# Reshaping a minibinder against a Haemophilus ducreyi protein

A tyrosine sits at the heart of this site, between a hydrophobic helical face and a pair of glutamates. It belongs to the target, a conserved possible DNA repair protein from Haemophilus ducreyi. All structures and binding outcomes here come from computation, not experiment.

Target sequence: MQLSTQHQDMLNQAKALYENVLRETGIRSYASNPSFGDEKEASEYCQMQLGFEEREVFGVLFWDTQNRLIRFEKLFFGTINQASIHPREIVKKALELNSSAVILTHNHPSGQVTPSQSDKQTTAKIKQACQLIDVNVLDHIIVSATDTYSFCMHQLM

Starting binder, a 76-residue helical minibinder: DEFKEELKEFLEIMKELIEKGDVEKFLEVFKKKYKEFKNKDIKKLKIFLRVIFRFLISKLAGEEISIEDIIDEYVN

Binder helices 2 and 3 cover the target's Met10, Ala14, Leu17, Tyr18 and Val21, and helix 3 also faces its Glu41 and Glu44. Each step applies substitutions to the best design so far and is judged against it.

## Step 1: K43M+K46H+E63Q

K43M+K46H+E63Q leaves predicted affinity about the same, so the starting design stays. In binder helix 3, His46 hydrogen-bonds to target Thr25 and Glu41, perhaps making up for the lysine's lost salt bridge to Glu41. Binder Met43 has no stable partner, and Gln63 meets target Thr146 as the glutamate does.

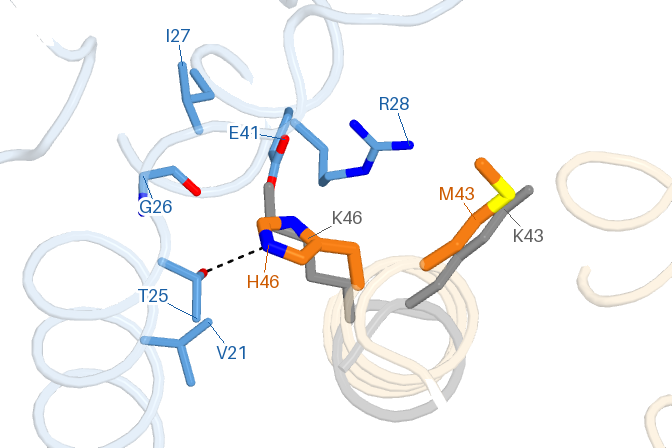
K46H and K43M, with old side chains gray, new ones orange, and target residues including Thr25, Arg28 and Glu41 blue. The close-ups each come from a single predicted structure, whose polar contacts are dashed; the text counts only contacts that most of the models share.

## Step 2: K46H+R50Q+F53T

With K46H+R50Q+F53T, the modelled interface improves greatly, and all three helix 3 substitutions carry forward. Binder Arg50 forms salt bridges with target Glu41 and Glu44 but lies near the like-charged Lys40. Neutral Gln50, both a donor and an acceptor, instead hydrogen-bonds to target Arg28 and Glu44.

Binder Thr53 keeps the phenylalanine's contacts with target Tyr18 and Met48, trading Ala14 for Glu44, while His46 again bonds to Thr25 and Glu41. Since K46H also appears in the neutral first step, the other two are likelier contributors, though neither is isolated.

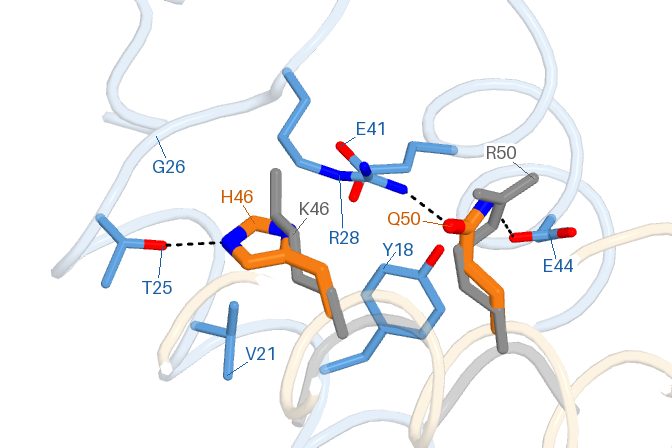
R50Q and K46H among target Tyr18, Thr25, Arg28, Glu41 and Glu44.

## Step 3: I18L+E63T

I18L+E63T is predicted to bind far worse. In binder helix 1, Leu18 touches target Met10 but lacks the backbone hydrogen bond that Ile18 makes to His7. Binder Thr63 still reaches target Thr146, while the salt bridge from binder Glu73 to target Lys40 disappears. These lost polar links may explain the drop.

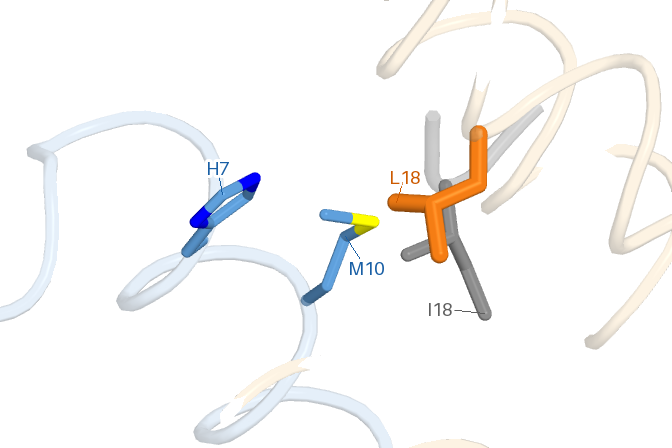
I18L beside target His7 and Met10.

## Step 4: I18R+K43L

Predicted affinity is much lower with I18R+K43L. Binder Arg18 lies against target His7 and Met10, again without the backbone hydrogen bond, and Leu43 leans on target Arg28. Binder Ile57 also loses target Met48, suggesting a shift that the added contacts cannot repay.

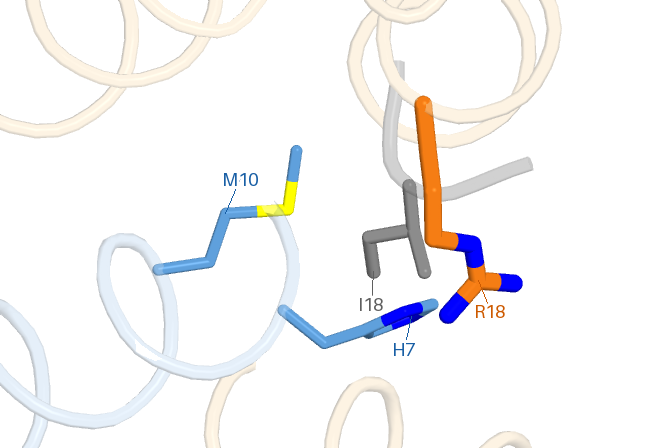
I18R with target His7 and Met10.

## Step 5: H46Q+L49Q+Y74A

H46Q+L49Q+Y74A is strongly disfavored by the calculation, which cannot place the binder reliably. Beforehand, binder His46 bonds to target Thr25 and Glu41, Leu49 covers target Tyr18 and Val21, and Tyr74 bonds to target Glu44. Burying an amide in Leu49's hydrophobic seat is plausibly costly, but any of the three could contribute.

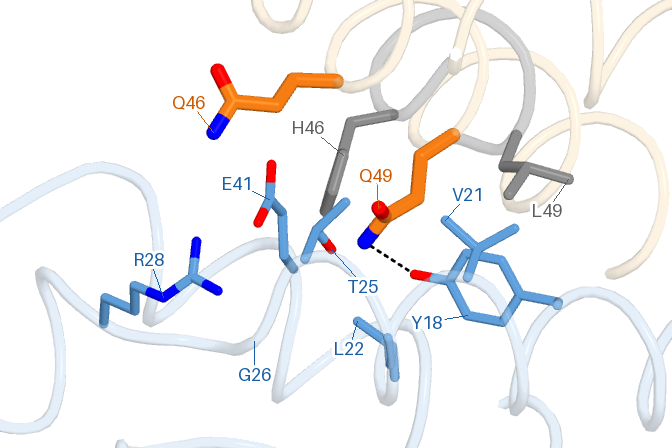
H46Q and L49Q near target Tyr18, Val21, Thr25 and Glu41.

## Step 6: I18M+T53Q

I18M+T53Q is far inferior by the score and yields no trustworthy complex. Binder Thr53 fits among target Tyr18, Glu44 and Met48, where a longer polar side chain may be hard to satisfy. Replacing binder Ile18 could also disturb its bond to target His7.

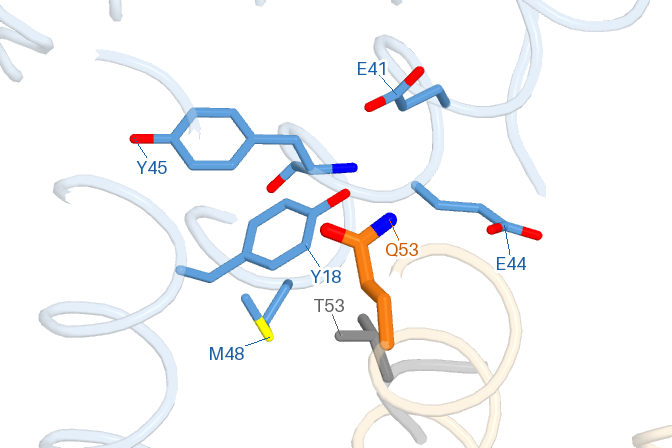
T53Q amid target Tyr18, Glu44 and Met48.

## Step 7: D22E+L56Y+E63D

The modelled interface deteriorates sharply with D22E+L56Y+E63D, leaving the binding geometry uncertain. Binder Leu56, in helix 3, rests on target Met10 and Leu11, where tyrosine may be too bulky. The two loop substitutions preserve charge but cannot be ruled out.

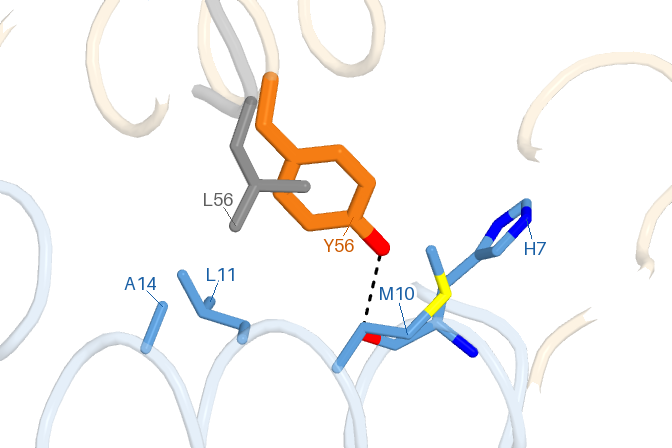
L56Y facing target His7, Met10, Leu11 and Ala14.

## Step 8: F26L+Y34L+Y74N

F26L+Y34L+Y74N gives much lower predicted affinity and no dependable placement. The binder gives up aromatic rings against target Met10 (Phe26), Leu17 and Val21 (Tyr34), and Lys40 and Glu44 (Tyr74). The smaller replacements probably cover less surface.

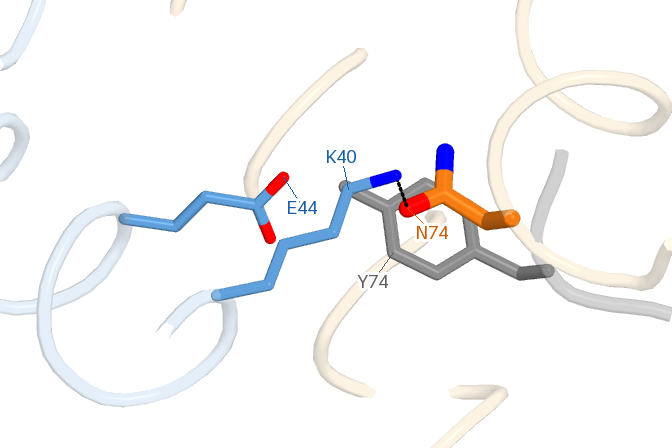
Y74N next to target Lys40 and Glu44.

## Step 9: F30H+K31A+H46W

The calculation heavily disfavors F30H+K31A+H46W. Binder Trp46 reaches target Tyr18 and Leu22 but forfeits the hydrogen bond to Thr25, and nearby Gln50 loses its bond to target Arg28. In helix 2, His30 loses target Ala14, and Ala31 has no lasting contact. The large indole may be disrupting the polar network.

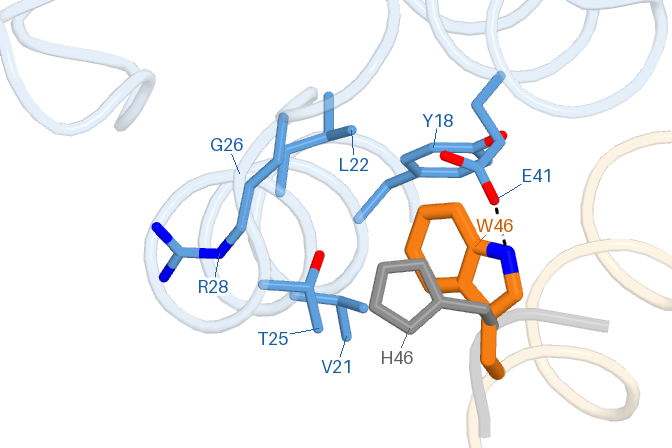
H46W among target Tyr18, Leu22, Thr25, Arg28 and Glu41.

## Step 10: K31T+Y34E+K38R

K31T+Y34E+K38R is roughly level by the score and is not kept. Along binder helix 2, Thr31 stays marginal, Glu34 retains target Val21 but not Leu17, and Arg38 preserves the salt bridge to target Glu24. In this combination, the ring at position 34 appears dispensable.

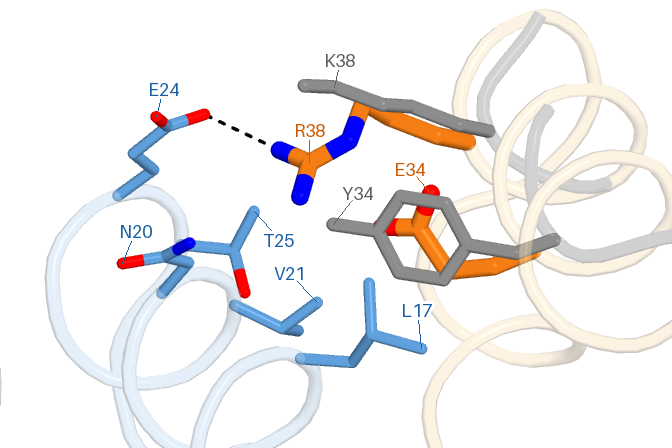
Y34E and K38R opposite target Leu17, Val21 and Glu24.

## Step 11: G21S+Y34R+I42L

With G21S+Y34R+I42L, the design is predicted to bind much worse. Binder Ser21 adds a hydrogen bond to target His7, and Leu42 keeps target Thr25. However, binder Arg34 leaves target Val21 and only grazes Leu17 and Asn20, while Gln50 loses its bond to target Glu44. Those losses seem to outweigh the gain.

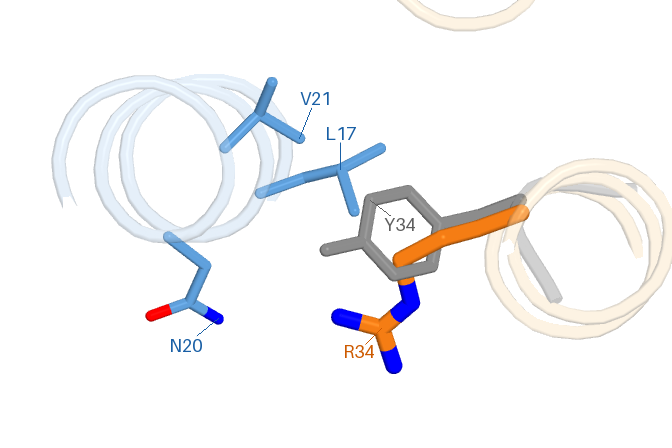
Y34R near target Leu17, Asn20 and Val21.

## Step 12: I13Q+L27R+E63Q

Predicted affinity is higher with I13Q+L27R+E63Q, which becomes the best design so far. Binder Gln13 has no stable target partner, Arg27 touches target Gln13 more lightly than the leucine does, and Gln63 stays on target Thr146. The contacts do not explain this gain.

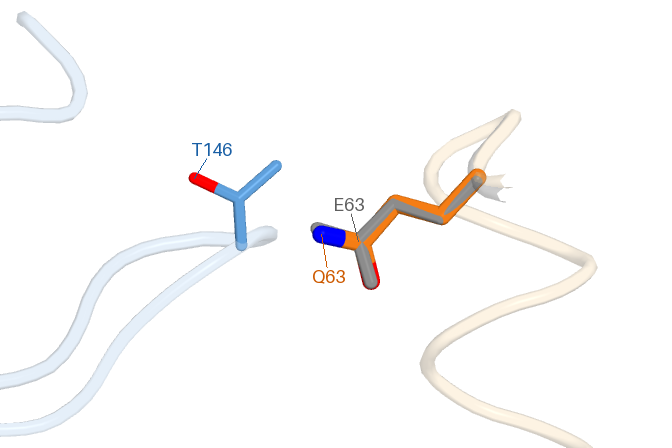
E63Q beside target Thr146.

## Step 13: Y34L+I57V+L60A

Y34L+I57V+L60A makes the modelled interface deteriorate badly. Each shortened binder side chain loses a target partner: Val21 for Leu34, Met48 for Val57 and Leu3 for Ala60. Binder Ile18's bond to target His7 also goes. The end of helix 3 probably needs its hydrophobic bulk.

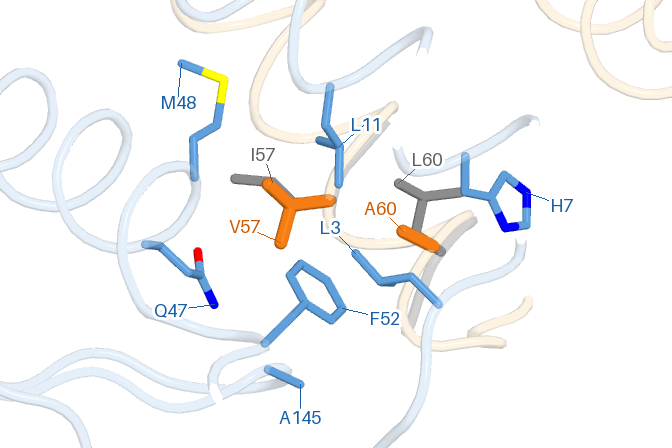
I57V and L60A with target Leu3, His7, Met48 and Phe52.

## Step 14: F26L+R27I+K31R

By the score, F26L+R27I+K31R is greatly inferior. Locally, binder helix 2 looks well engaged: Leu26 keeps target Met10, while Ile27 touches target Gln13 and Arg31 hydrogen-bonds to it. The cost may lie elsewhere, since binder Ile18 and Gln50 lose their bonds to target His7 and Glu44, and Phe30 leaves target Ala14.

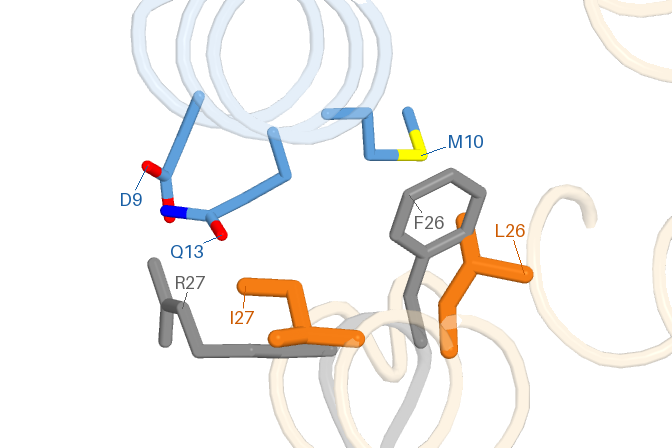
F26L and R27I facing target Asp9, Met10 and Gln13.

## Step 15: I47T+K59Y

I47T+K59Y is predicted to bind better and is carried forward. Both helix 3 positions lie at the rim: binder Thr47 skims target Arg28 as the isoleucine does, and Tyr59 newly brushes target His7. Binder Phe26 gains target Gln13, while Leu56 loses target Met10. These small shifts offer no clear cause.

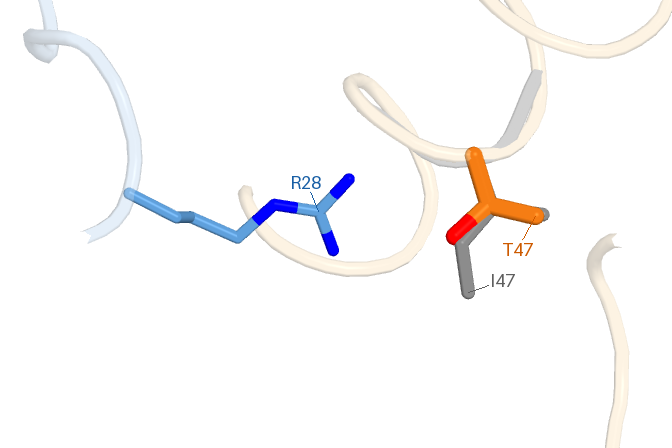
I47T next to target Arg28.

## Step 16: V23P+K38R+A61S

V23P+K38R+A61S lowers predicted affinity. Near the start of binder helix 2, Pro23 keeps target Gln6 but loses Asp9 and Met10, and at the other end Arg38 fails to hold the salt bridge to target Glu24. Binder Ser61 adds target Phe52, apparently too little to compensate, especially as Ile18's bond to target His7 is lost.

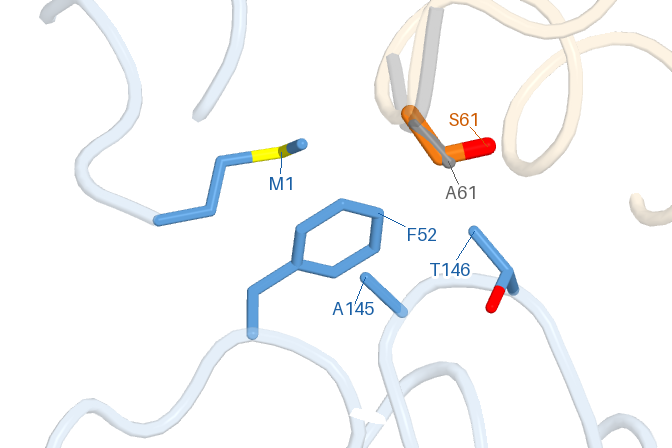
A61S near target Met1, Phe52, Ala145 and Thr146.

## Step 17: V23P+Y34E+V51A

V23P+Y34E+V51A is disfavored by a wide margin in the calculation. Binder Pro23 adds a backbone hydrogen bond to target Gln13, and Ala51 stays off the interface. But binder Glu34 and Leu45 lose target Val21, Lys38 loses target Glu24, and Ile42 loses target Thr25, suggesting that this edge loosens. Y34E is tolerated in step 10, so context evidently matters.

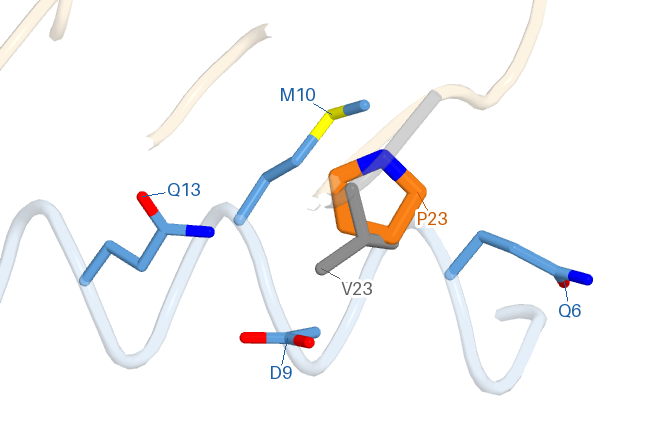
V23P with target Gln6, Asp9, Met10 and Gln13.

## Step 18: L17A+V23P

The modelled interface deteriorates with L17A+V23P. Binder Pro23 keeps the valine's contacts and adds the bond to target Gln13, while Ala17, like the leucine, only skirts target Met10. The contacts give no explanation, though weaker packing within the binder is possible.

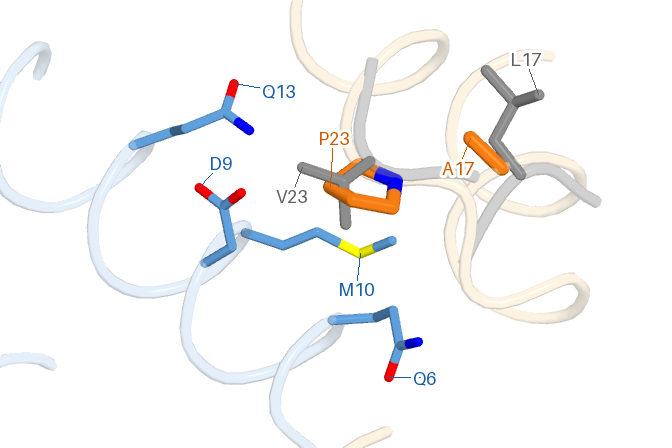
V23P and L17A beside target Gln6, Asp9, Met10 and Gln13.

## Step 19: L49I+Y74F

L49I+Y74F is predicted to bind worse. Binder Ile49, branched closer to the backbone, loses target Val21, as does Tyr34. Binder Phe74 lacks the hydroxyl that bonds to target Glu44, and Gln50's bond there vanishes too. A new salt bridge from binder Arg54 to that glutamate seems not to make up the difference.

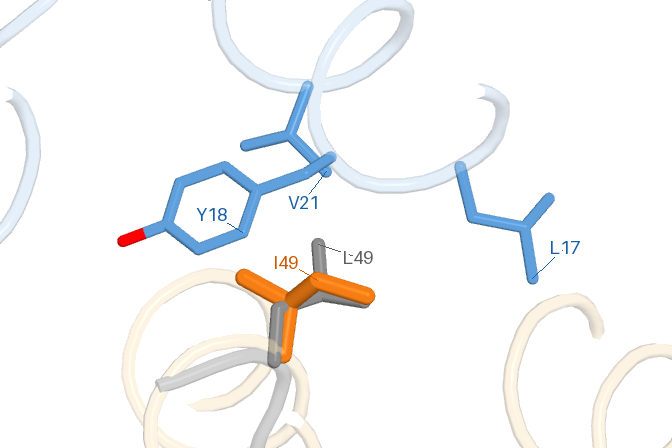
L49I against target Leu17, Tyr18 and Val21.

## The overall best design

The design from step 15 is the best, with far higher predicted affinity than the start. It carries I13Q+L27R+K46H+I47T+R50Q+F53T+K59Y+E63Q.

Final sequence: DEFKEELKEFLEQMKELIEKGDVEKFREVFKKKYKEFKNKDIKKLHTFLQVITRFLISYLAGQEISIEDIIDEYVN

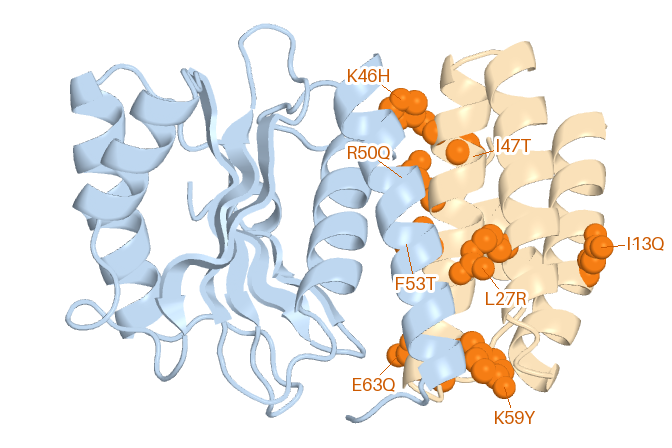
The final complex, with the target pale blue, the binder pale orange and side chains that differ from the start as orange spheres.

## What this target wants

Because the substitutions come in groups, preferences at single positions are inferences. At the polar patch formed by target Thr25, Arg28, Glu41 and Glu44, the predictions favor hydrogen-bonding side chains: binder His46, Gln50 and Tyr74, with a compact Thr53 beside target Tyr18.

Around that patch, they favor full hydrophobic coverage. Binder Val23, Phe26 and Phe30 cover target Met10, Ala14 and Leu17, and Leu49 covers target Tyr18 and Val21. Binder Leu56, Ile57 and Leu60 meet target Leu11, Met48 and Phe52. At the edges, the favored designs keep binder Ile18's backbone bond to target His7, plus salt bridges from binder Lys38 and Glu73 to target Glu24 and Lys40.

The predictions disfavor combinations that shrink these hydrophobic anchors or make them polar, put bulky rings at binder position 46 or 56, replace Ile18, or place proline at position 23. They tend to reward preserving the central hydrogen bonds and the cover over target Val21 more than adding a contact elsewhere.